Biochemist: The target is a LysR family transcriptional regulator from Klebsiella pneumoniae: MQMNLFENIKIFIEIVDAGSFAQAAENLQIHRPAVTKALQQLEQESGVRLLQRTTRRLYLTPEGEEFLSSQQTVALPGRRTAGVVRAGPADPRSAAR

The starting binder is a nanobody, numbered sequentially along its chain: QVQLQESGGGLVQPGGSLRLSCAASGRPFGILLMSWFRQAPGKEREFVAVAIARSSFTFYADSVQGRFTVSRDDAKNTVYLQMNSLKPEDTAVYYCAIVSYVFGHGYTEYWGQGTQVTVSS

Predicted starting complex, target first:
Amino acid sequence: MQMNLFENIKIFIEIVDAGSFAQAAENLQIHRPAVTKALQQLEQESGVRLLQRTTRRLYLTPEGEEFLSSQQTVALPGRRTAGVVRAGPADPRSAAR
Amino acid sequence: QVQLQESGGGLVQPGGSLRLSCAASGRPFGILLMSWFRQAPGKEREFVAVAIARSSFTFYADSVQGRFTVSRDDAKNTVYLQMNSLKPEDTAVYYCAIVSYVFGHGYTEYWGQGTQVTVSS
């Protein structure tokens, strides 16, 4: 099945939200190879790597963090992901309680 | 209650240009994707272009690469499609689509009503 780039981006979002390729595949009700292919196609078209995988962990790359930037002002979850375009030091507001 | 309204469609000669606009109202939260699709009579809706909000990433269908440019005004929640060197095969209803995404909350798709583009001599 040939997926378009719009669908590939939505699959990438699900990988990030689910925290794993397997869980994303289950949530989307598609096979794991389709999830992997969608990410590979998206990375090929963007010319950058969006995710990095070590033995047991999945990380957003800096490019992946930028890709998922949004217009919202939600305080967390991550110091490196918080809609930051890498313009400067960590936002002092995110440390306040 | 996010609503999308396309504008800028019309009749144009082959080789001409049009600029489409799509404004989102209802204060959508967490806009990530701002995109264009099109549907010609009797055909399936197809992807045209997408811009990732707050970044430089844009993607195009092969059929429009080099002729169409997607751009956005994040302050106005508006996406544009500059269509140059138009061909009769570009004739379609053009739809705006937006994806809102908040980490941990998933995504929501919104679709506009469409604007007609007709390329005819």
């Amino acid at each position: 099945m040939q997926m378009n780039l719009f669908e590939n981006i939505k699959i990438f979002i699900e990988i990030v939200d689910a925290g794993s390729f397997a869980q994303a595949a289950e949530n989307l009700q598609i096979h794991r190879p389709a999830v992997t292919k969608a990410l590979q196609q998206l990375e090929q078209e963007s010319g950058v790597r969006l995710l990095q995988r070590t033995t047991r962990r999945l990380y957003l790359t800096p490019e992946g963090e930028e890709f998922l930037s949004s217009q919202q002002t939600v305080a967390l979850p991550g110091r490196r992901t918080a809609g930051v375009v890498r313009a400067g030091p960590a936002d002092p507001r995110s440390a306040a309680r | 209650q996010v609503q999308l309204q396309e504008s800028g469609g019309g009749l144009v000669q082959p080789g001409g240009s049009l600029r489409l606009s799509c404004a989102a109202s209802g204060r959508p939260f967490g806009i990530l994707l701002m995109s264009w699709f099109r549907q010609a009579p009797g055909k399936e809706r197809e992807f045209v272009a997408v811009a990732i909000a707050r970044s430089s990433f844009t993607f195009y269908a092969d059929s429009v690469q080099g002729r169409f440019t997607v751009s956005r005004d994040d302050a106005k929640n508006t996406v544009y499609l500059q269509m140059n060197s138009l061909k009769p095969e570009d004739t379609a209803v053009y739809y705006c689509a937006i994806v809102s995404y908040v980490f941990g909350h998933g995504y929501t798709e919104y679709w506009g009503q469409g604007t007609q583009v007709t390329v005819s001599s």

Structural biologist: Every structure and binding outcome here is a computed prediction, not a measurement.

Biochemist: Is Y101R in the binder an upgrade?

Structural biologist: No, it is predicted to be more of a sidegrade. In CDR3, tyrosine lies against target I13 and hydrogen-bonds to target D17. Arginine makes a salt bridge with D17 but gives up I13, and the binder shifts. The charge pairing may simply offset the lost packing. The starting design remains the parent sequence.

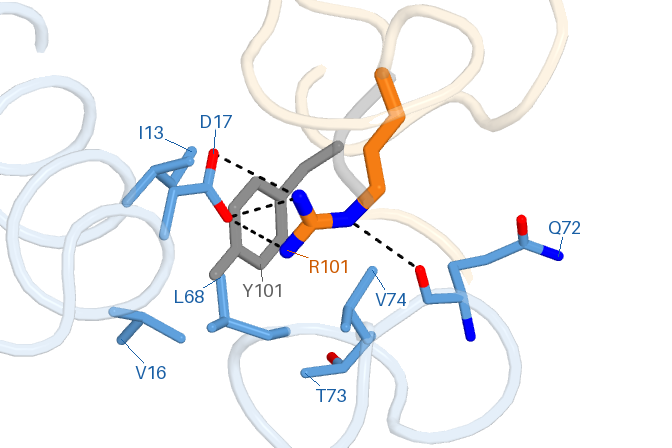
Y101R near target I13, D17 and L68, with the old side chain gray, the new one orange and target residues blue. Here and below, any dashes link polar atoms that lie close in one sampled model; the text follows the consensus of the predictions, so the two can differ.

Biochemist: Is L33A+R54D+V102N deleterious to binding?

Structural biologist: No, it is predicted to be advantageous. In CDR1, L33 rests on target F6 and I9, whereas alanine only grazes I9. In CDR2, R54 lies along the target's S69–Q71 loop, and in CDR3, V102 brushes target Q72; neither new residue holds a contact. Meanwhile binder I52, Y101 and Y107 gain target I9, L68 and I13, respectively. Less bulk may let these neighbors settle closer, but no single replacement can take the credit. This design becomes the parent sequence.

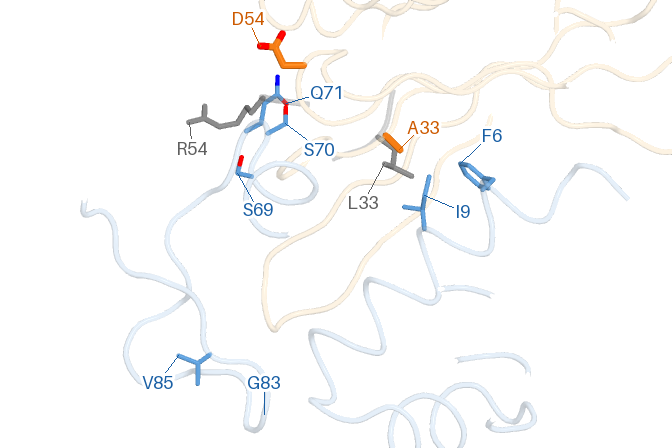
R54D and L33A, with target F6, I9, S69, S70 and Q71.

Biochemist: True or false: F59V would cost the binder some binding.

Structural biologist: True, predicted binding is lost. F59 in CDR2 spans target L5, E45, S46 and F67, while valine reaches only L5. It is hydrophobic too, but apparently too short to bridge these helical surfaces. F59 stays.

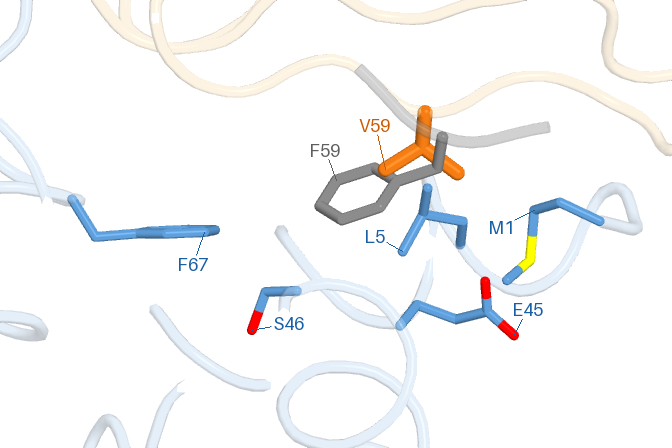
F59V beside target L5, E45, S46 and F67.

Biochemist: Does F103L+G106F give better affinity than the parent sequence has?

Structural biologist: No, far poorer predicted affinity. In the parent's CDR3, F103 leans on target V16, T81 and R86, and the G106 backbone hydrogen-bonds to target D17. The variant cannot be placed reliably, so its contacts are unknown. A bulky ring replacing glycine could distort the loop, though losing F103 may also matter. Neither replacement is kept.

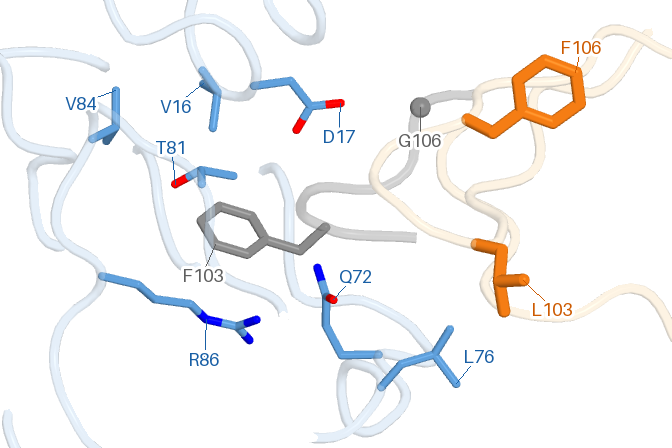
F103L+G106F laid onto the parent's pose, near target V16, D17, T81 and R86.

Biochemist: Describe the change in predicted affinity from A53I+F103I+G104F.

Structural biologist: It falls steeply. In the parent, A53 of CDR2 skims target E66 and F67, F103 covers the patch around target V16, and the G104 backbone bonds to target D17. Again no trustworthy arrangement emerges, and the design is dropped. Like the previous one, it alters F103 and a nearby glycine, which suggests a sensitive CDR3 tip without isolating the cause.

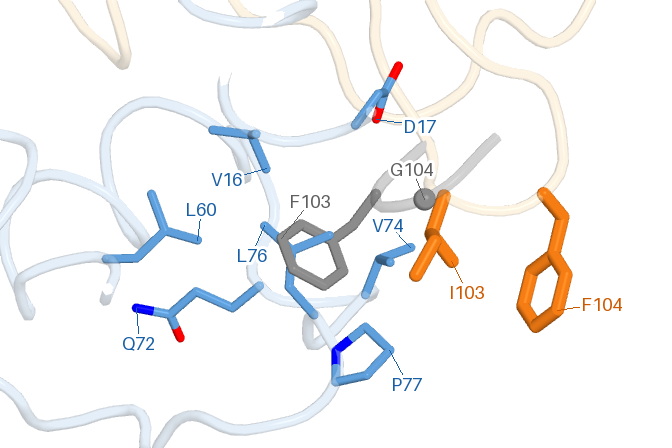
F103I and G104F, with target V16, D17, Q72 and L76.

Biochemist: After D54G, does the binder attach better than before?

Structural biologist: No, it is expected to attach about as before. D54 has no stable partner, and glycine only brushes target E66. This CDR2 side chain seems to contribute little. The parent sequence keeps D54.

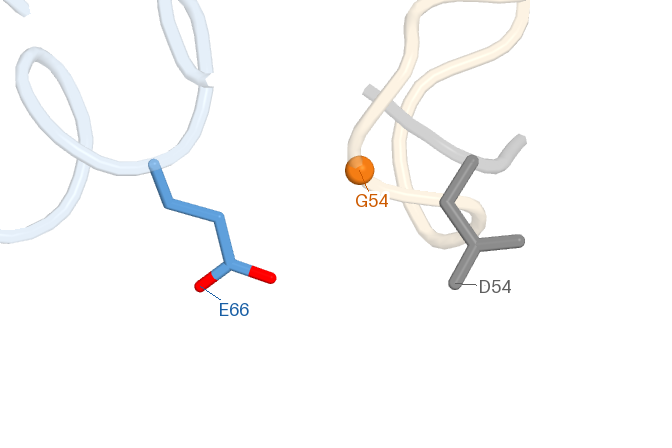
D54G near target E66, with the old binder laid onto the new pose.

Biochemist: Is A53S+E109D an upgrade?

Structural biologist: Yes, a predicted upgrade. Where A53 hardly reached the target, serine hydrogen-bonds to the target's E66 backbone and S69, and sits against its F67. A small hydroxyl plausibly suits this spot, where a helix gives way to a loop. In CDR3, the shorter D109 preserves the salt bridge to target K10 and adds packing against target F6. Binder D54 also picks up target Q71. Either replacement could be responsible, and both are carried forward.

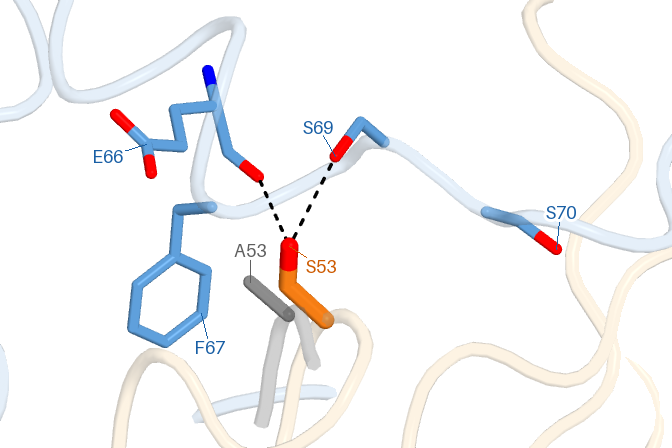
A53S with target E66, F67, S69 and S70.

Biochemist: Is V99I deleterious to binding?

Structural biologist: No, it is modelled as advantageous. V99 in CDR3 already meets target F6 and K10, and isoleucine extends to target I9 as well. Its extra carbon probably fills space along that helix, and the gain comes even though binder D54 and F103 let go of target Q71 and R86. I99 joins the parent sequence.

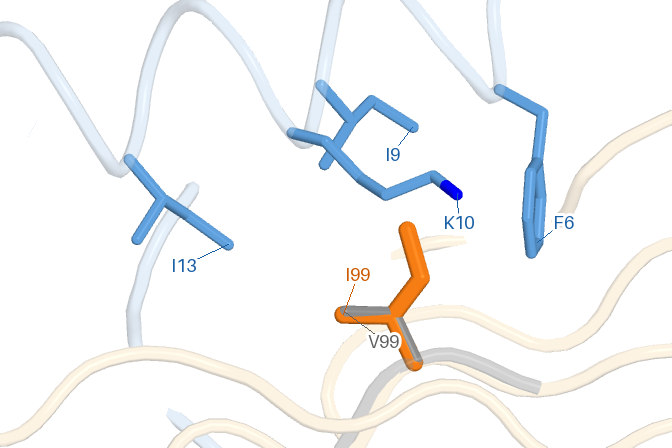
V99I against target F6, I9, K10 and I13.

Biochemist: True or false: I52V would cost the binder some binding.

Structural biologist: False; it gains predicted binding. Both side chains touch target I9 and F67, so the local contacts don't explain it. Elsewhere, binder F37 reaches target N4, F59 reaches target L42, and D54 regains its bond to target Q71. Perhaps a smaller residue lets CDR2 seat more snugly. V52 is kept.

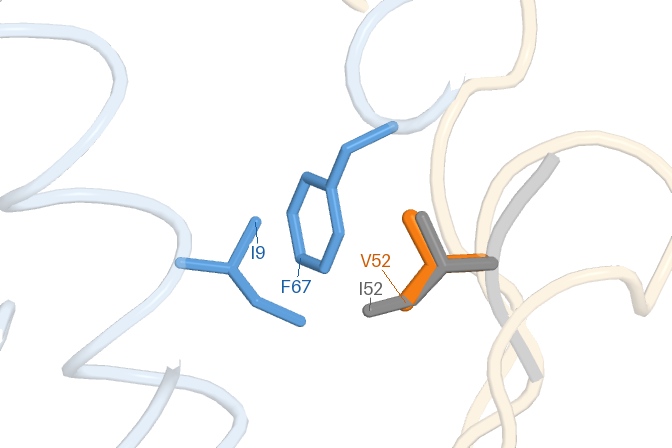
I52V with target I9 and F67.

Biochemist: Does F29D give better affinity than the parent sequence has?

Structural biologist: No, computed affinity is about equal. Neither residue at this CDR1 position holds on to the target, which may be why exchanging a ring for a charge matters so little. The parent sequence is unchanged.

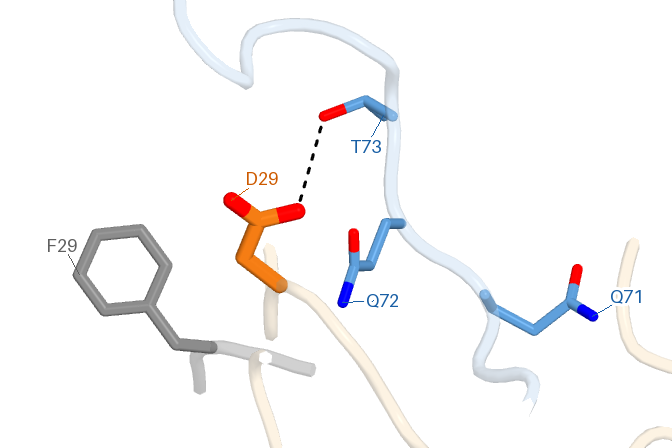
F29D with target Q71, Q72 and T73.

Biochemist: How does predicted affinity change with P28T+F29D+S100D?

Structural biologist: It holds steady. Binder positions 28 in CDR1 and 100 in CDR3 lack lasting contacts before and after, and D29 merely grazes target Q72 and L76. A few contacts change elsewhere, but these positions appear peripheral. The replacements are not adopted.

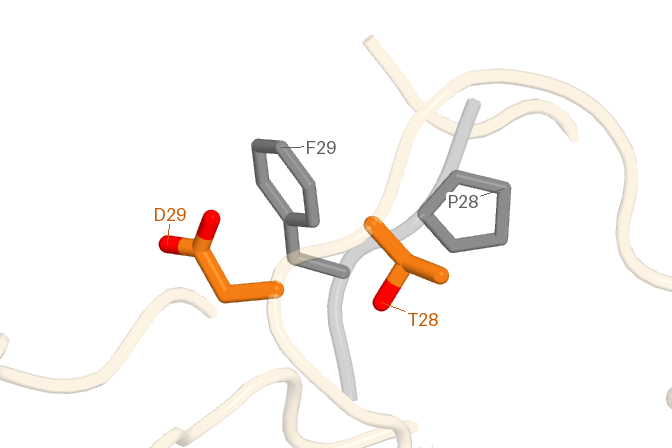
F29D and P28T, with no target residue close enough to be drawn.

Biochemist: Does the binder attach better after N102V?

Structural biologist: No, about as before in the prediction. N102 has no regular partner, while the restored valine rests on target L76. Binder F29 gains target V74, but D54 loses its bond to target Q71, so the changes may cancel. N102 stays.

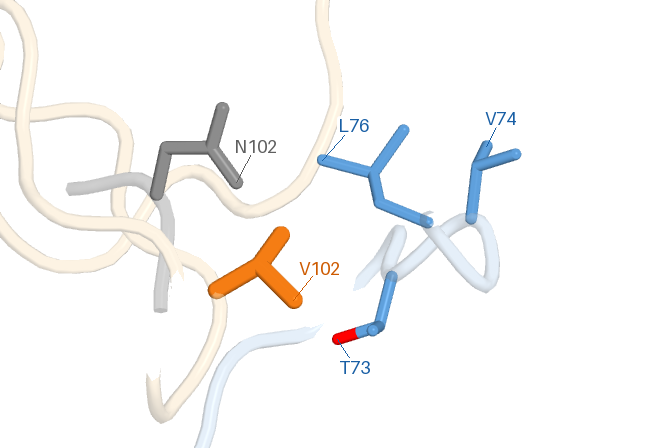
N102V near target T73, V74 and L76.

Biochemist: Is D109W an upgrade?

Structural biologist: No, a large predicted downgrade. D109 sits against target F6 and pairs with the positive charge of target K10. With tryptophan, the binder finds no dependable placement. Both aspartate and glutamate form the salt bridge, so the likely trouble is the missing charge, the added bulk, or both. D109 remains.

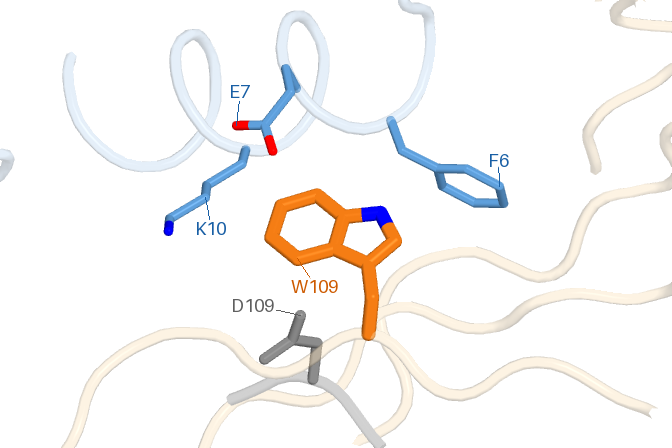
D109W with target F6, E7 and K10.

Biochemist: Is L32V+F59I+G106Q deleterious to binding?

Structural biologist: Yes, it is predicted to be severely deleterious. In CDR1, L32 links target I13 and L68, but valine retains only I13. Isoleucine at binder position 59 keeps target L5 and S46 while losing L42, E45 and F67. Glutamine at 106 loses glycine's faint contact with target D17, and the whole binder shifts. The thinner packing recalls F59V, though the blame cannot be assigned to one replacement. None is kept.

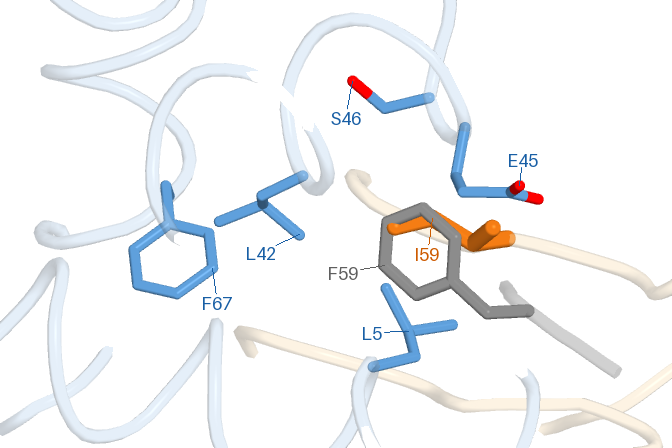
F59I among target L5, L42, E45, S46 and F67.

Biochemist: True or false: D54R would cost the binder some binding.

Structural biologist: False; predicted binding is retained. Aspartate hydrogen-bonds to target Q71, whereas arginine only skims it. Since glycine was also neutral earlier, neither that bond nor the charge seems essential. The parent sequence keeps D54.

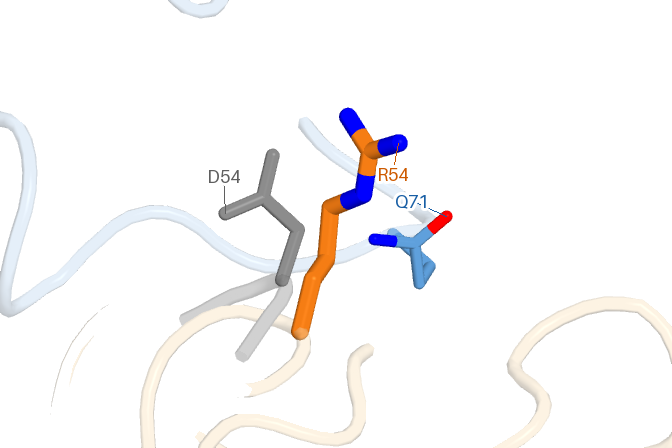
D54R beside target Q71.

Biochemist: Does F57L give better affinity than the parent sequence has?

Structural biologist: No, poorer predicted affinity. F57 in CDR2 covers target S46, E66 and F67, and leucine holds only F67. Its neighbors loosen too: binder V52 loses target I9, while D54 and S56 lose hydrogen bonds to target Q71 and E66. The broad, flat ring probably both covers this surface and steadies the loop. F57 stays.

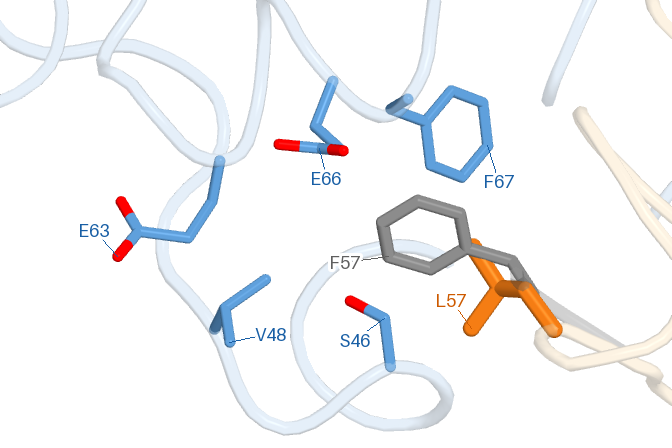
F57L with target S46, V48, E63, E66 and F67.

Biochemist: Which design is best overall?

Structural biologist: The one carrying L33A+I52V+A53S+R54D+V99I+V102N+E109D. It is predicted to bind far better than the start, with a confidently modelled interface: QVQLQESGGGLVQPGGSLRLSCAASGRPFGILAMSWFRQAPGKEREFVAVAVSDSSFTFYADSVQGRFTVSRDDAKNTVYLQMNSLKPEDTAVYYCAIISYNFGHGYTDYWGQGTQVTVSS

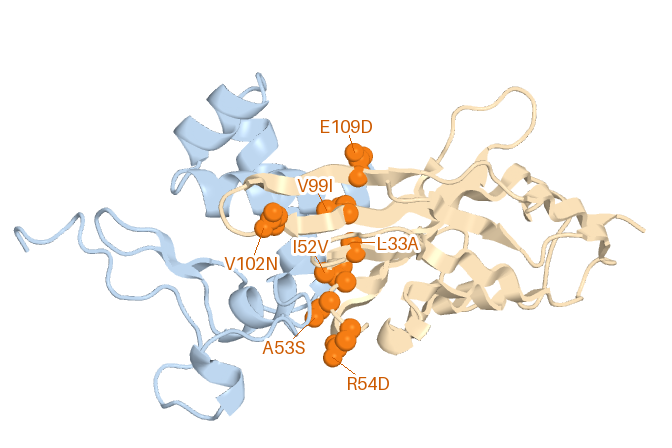
The whole final complex, with the target pale blue, the binder pale orange and side chains that differ from the start as orange spheres.

Biochemist: What does this target want from a binder?

Structural biologist: The predictions favor closely fitted hydrophobic packing along the target helix bearing L5, F6, I9 and I13, supplied by binder L32, V52, I99, Y101 and Y107, with framework F37 and F47. Size matters in both directions: isoleucine is preferred over valine at 99, and the reverse at 52. Around target S46 and F67, they favor aromatic rings at binder positions 57 and 59.

The favored polar contacts are an acid at binder 109 facing target K10, and a hydrogen-bond donor at 101 facing target D17. Serine at binder 53 and alanine at 33 belong to improved designs, though neither is tested alone. Binder positions 28, 29, 54, 100 and 102 tolerate the replacements tried.

The predictions argue against trading the binder's F57 or F59 for smaller aliphatic residues, putting tryptophan at 109, or replacing F103 while making G104 or G106 bulky.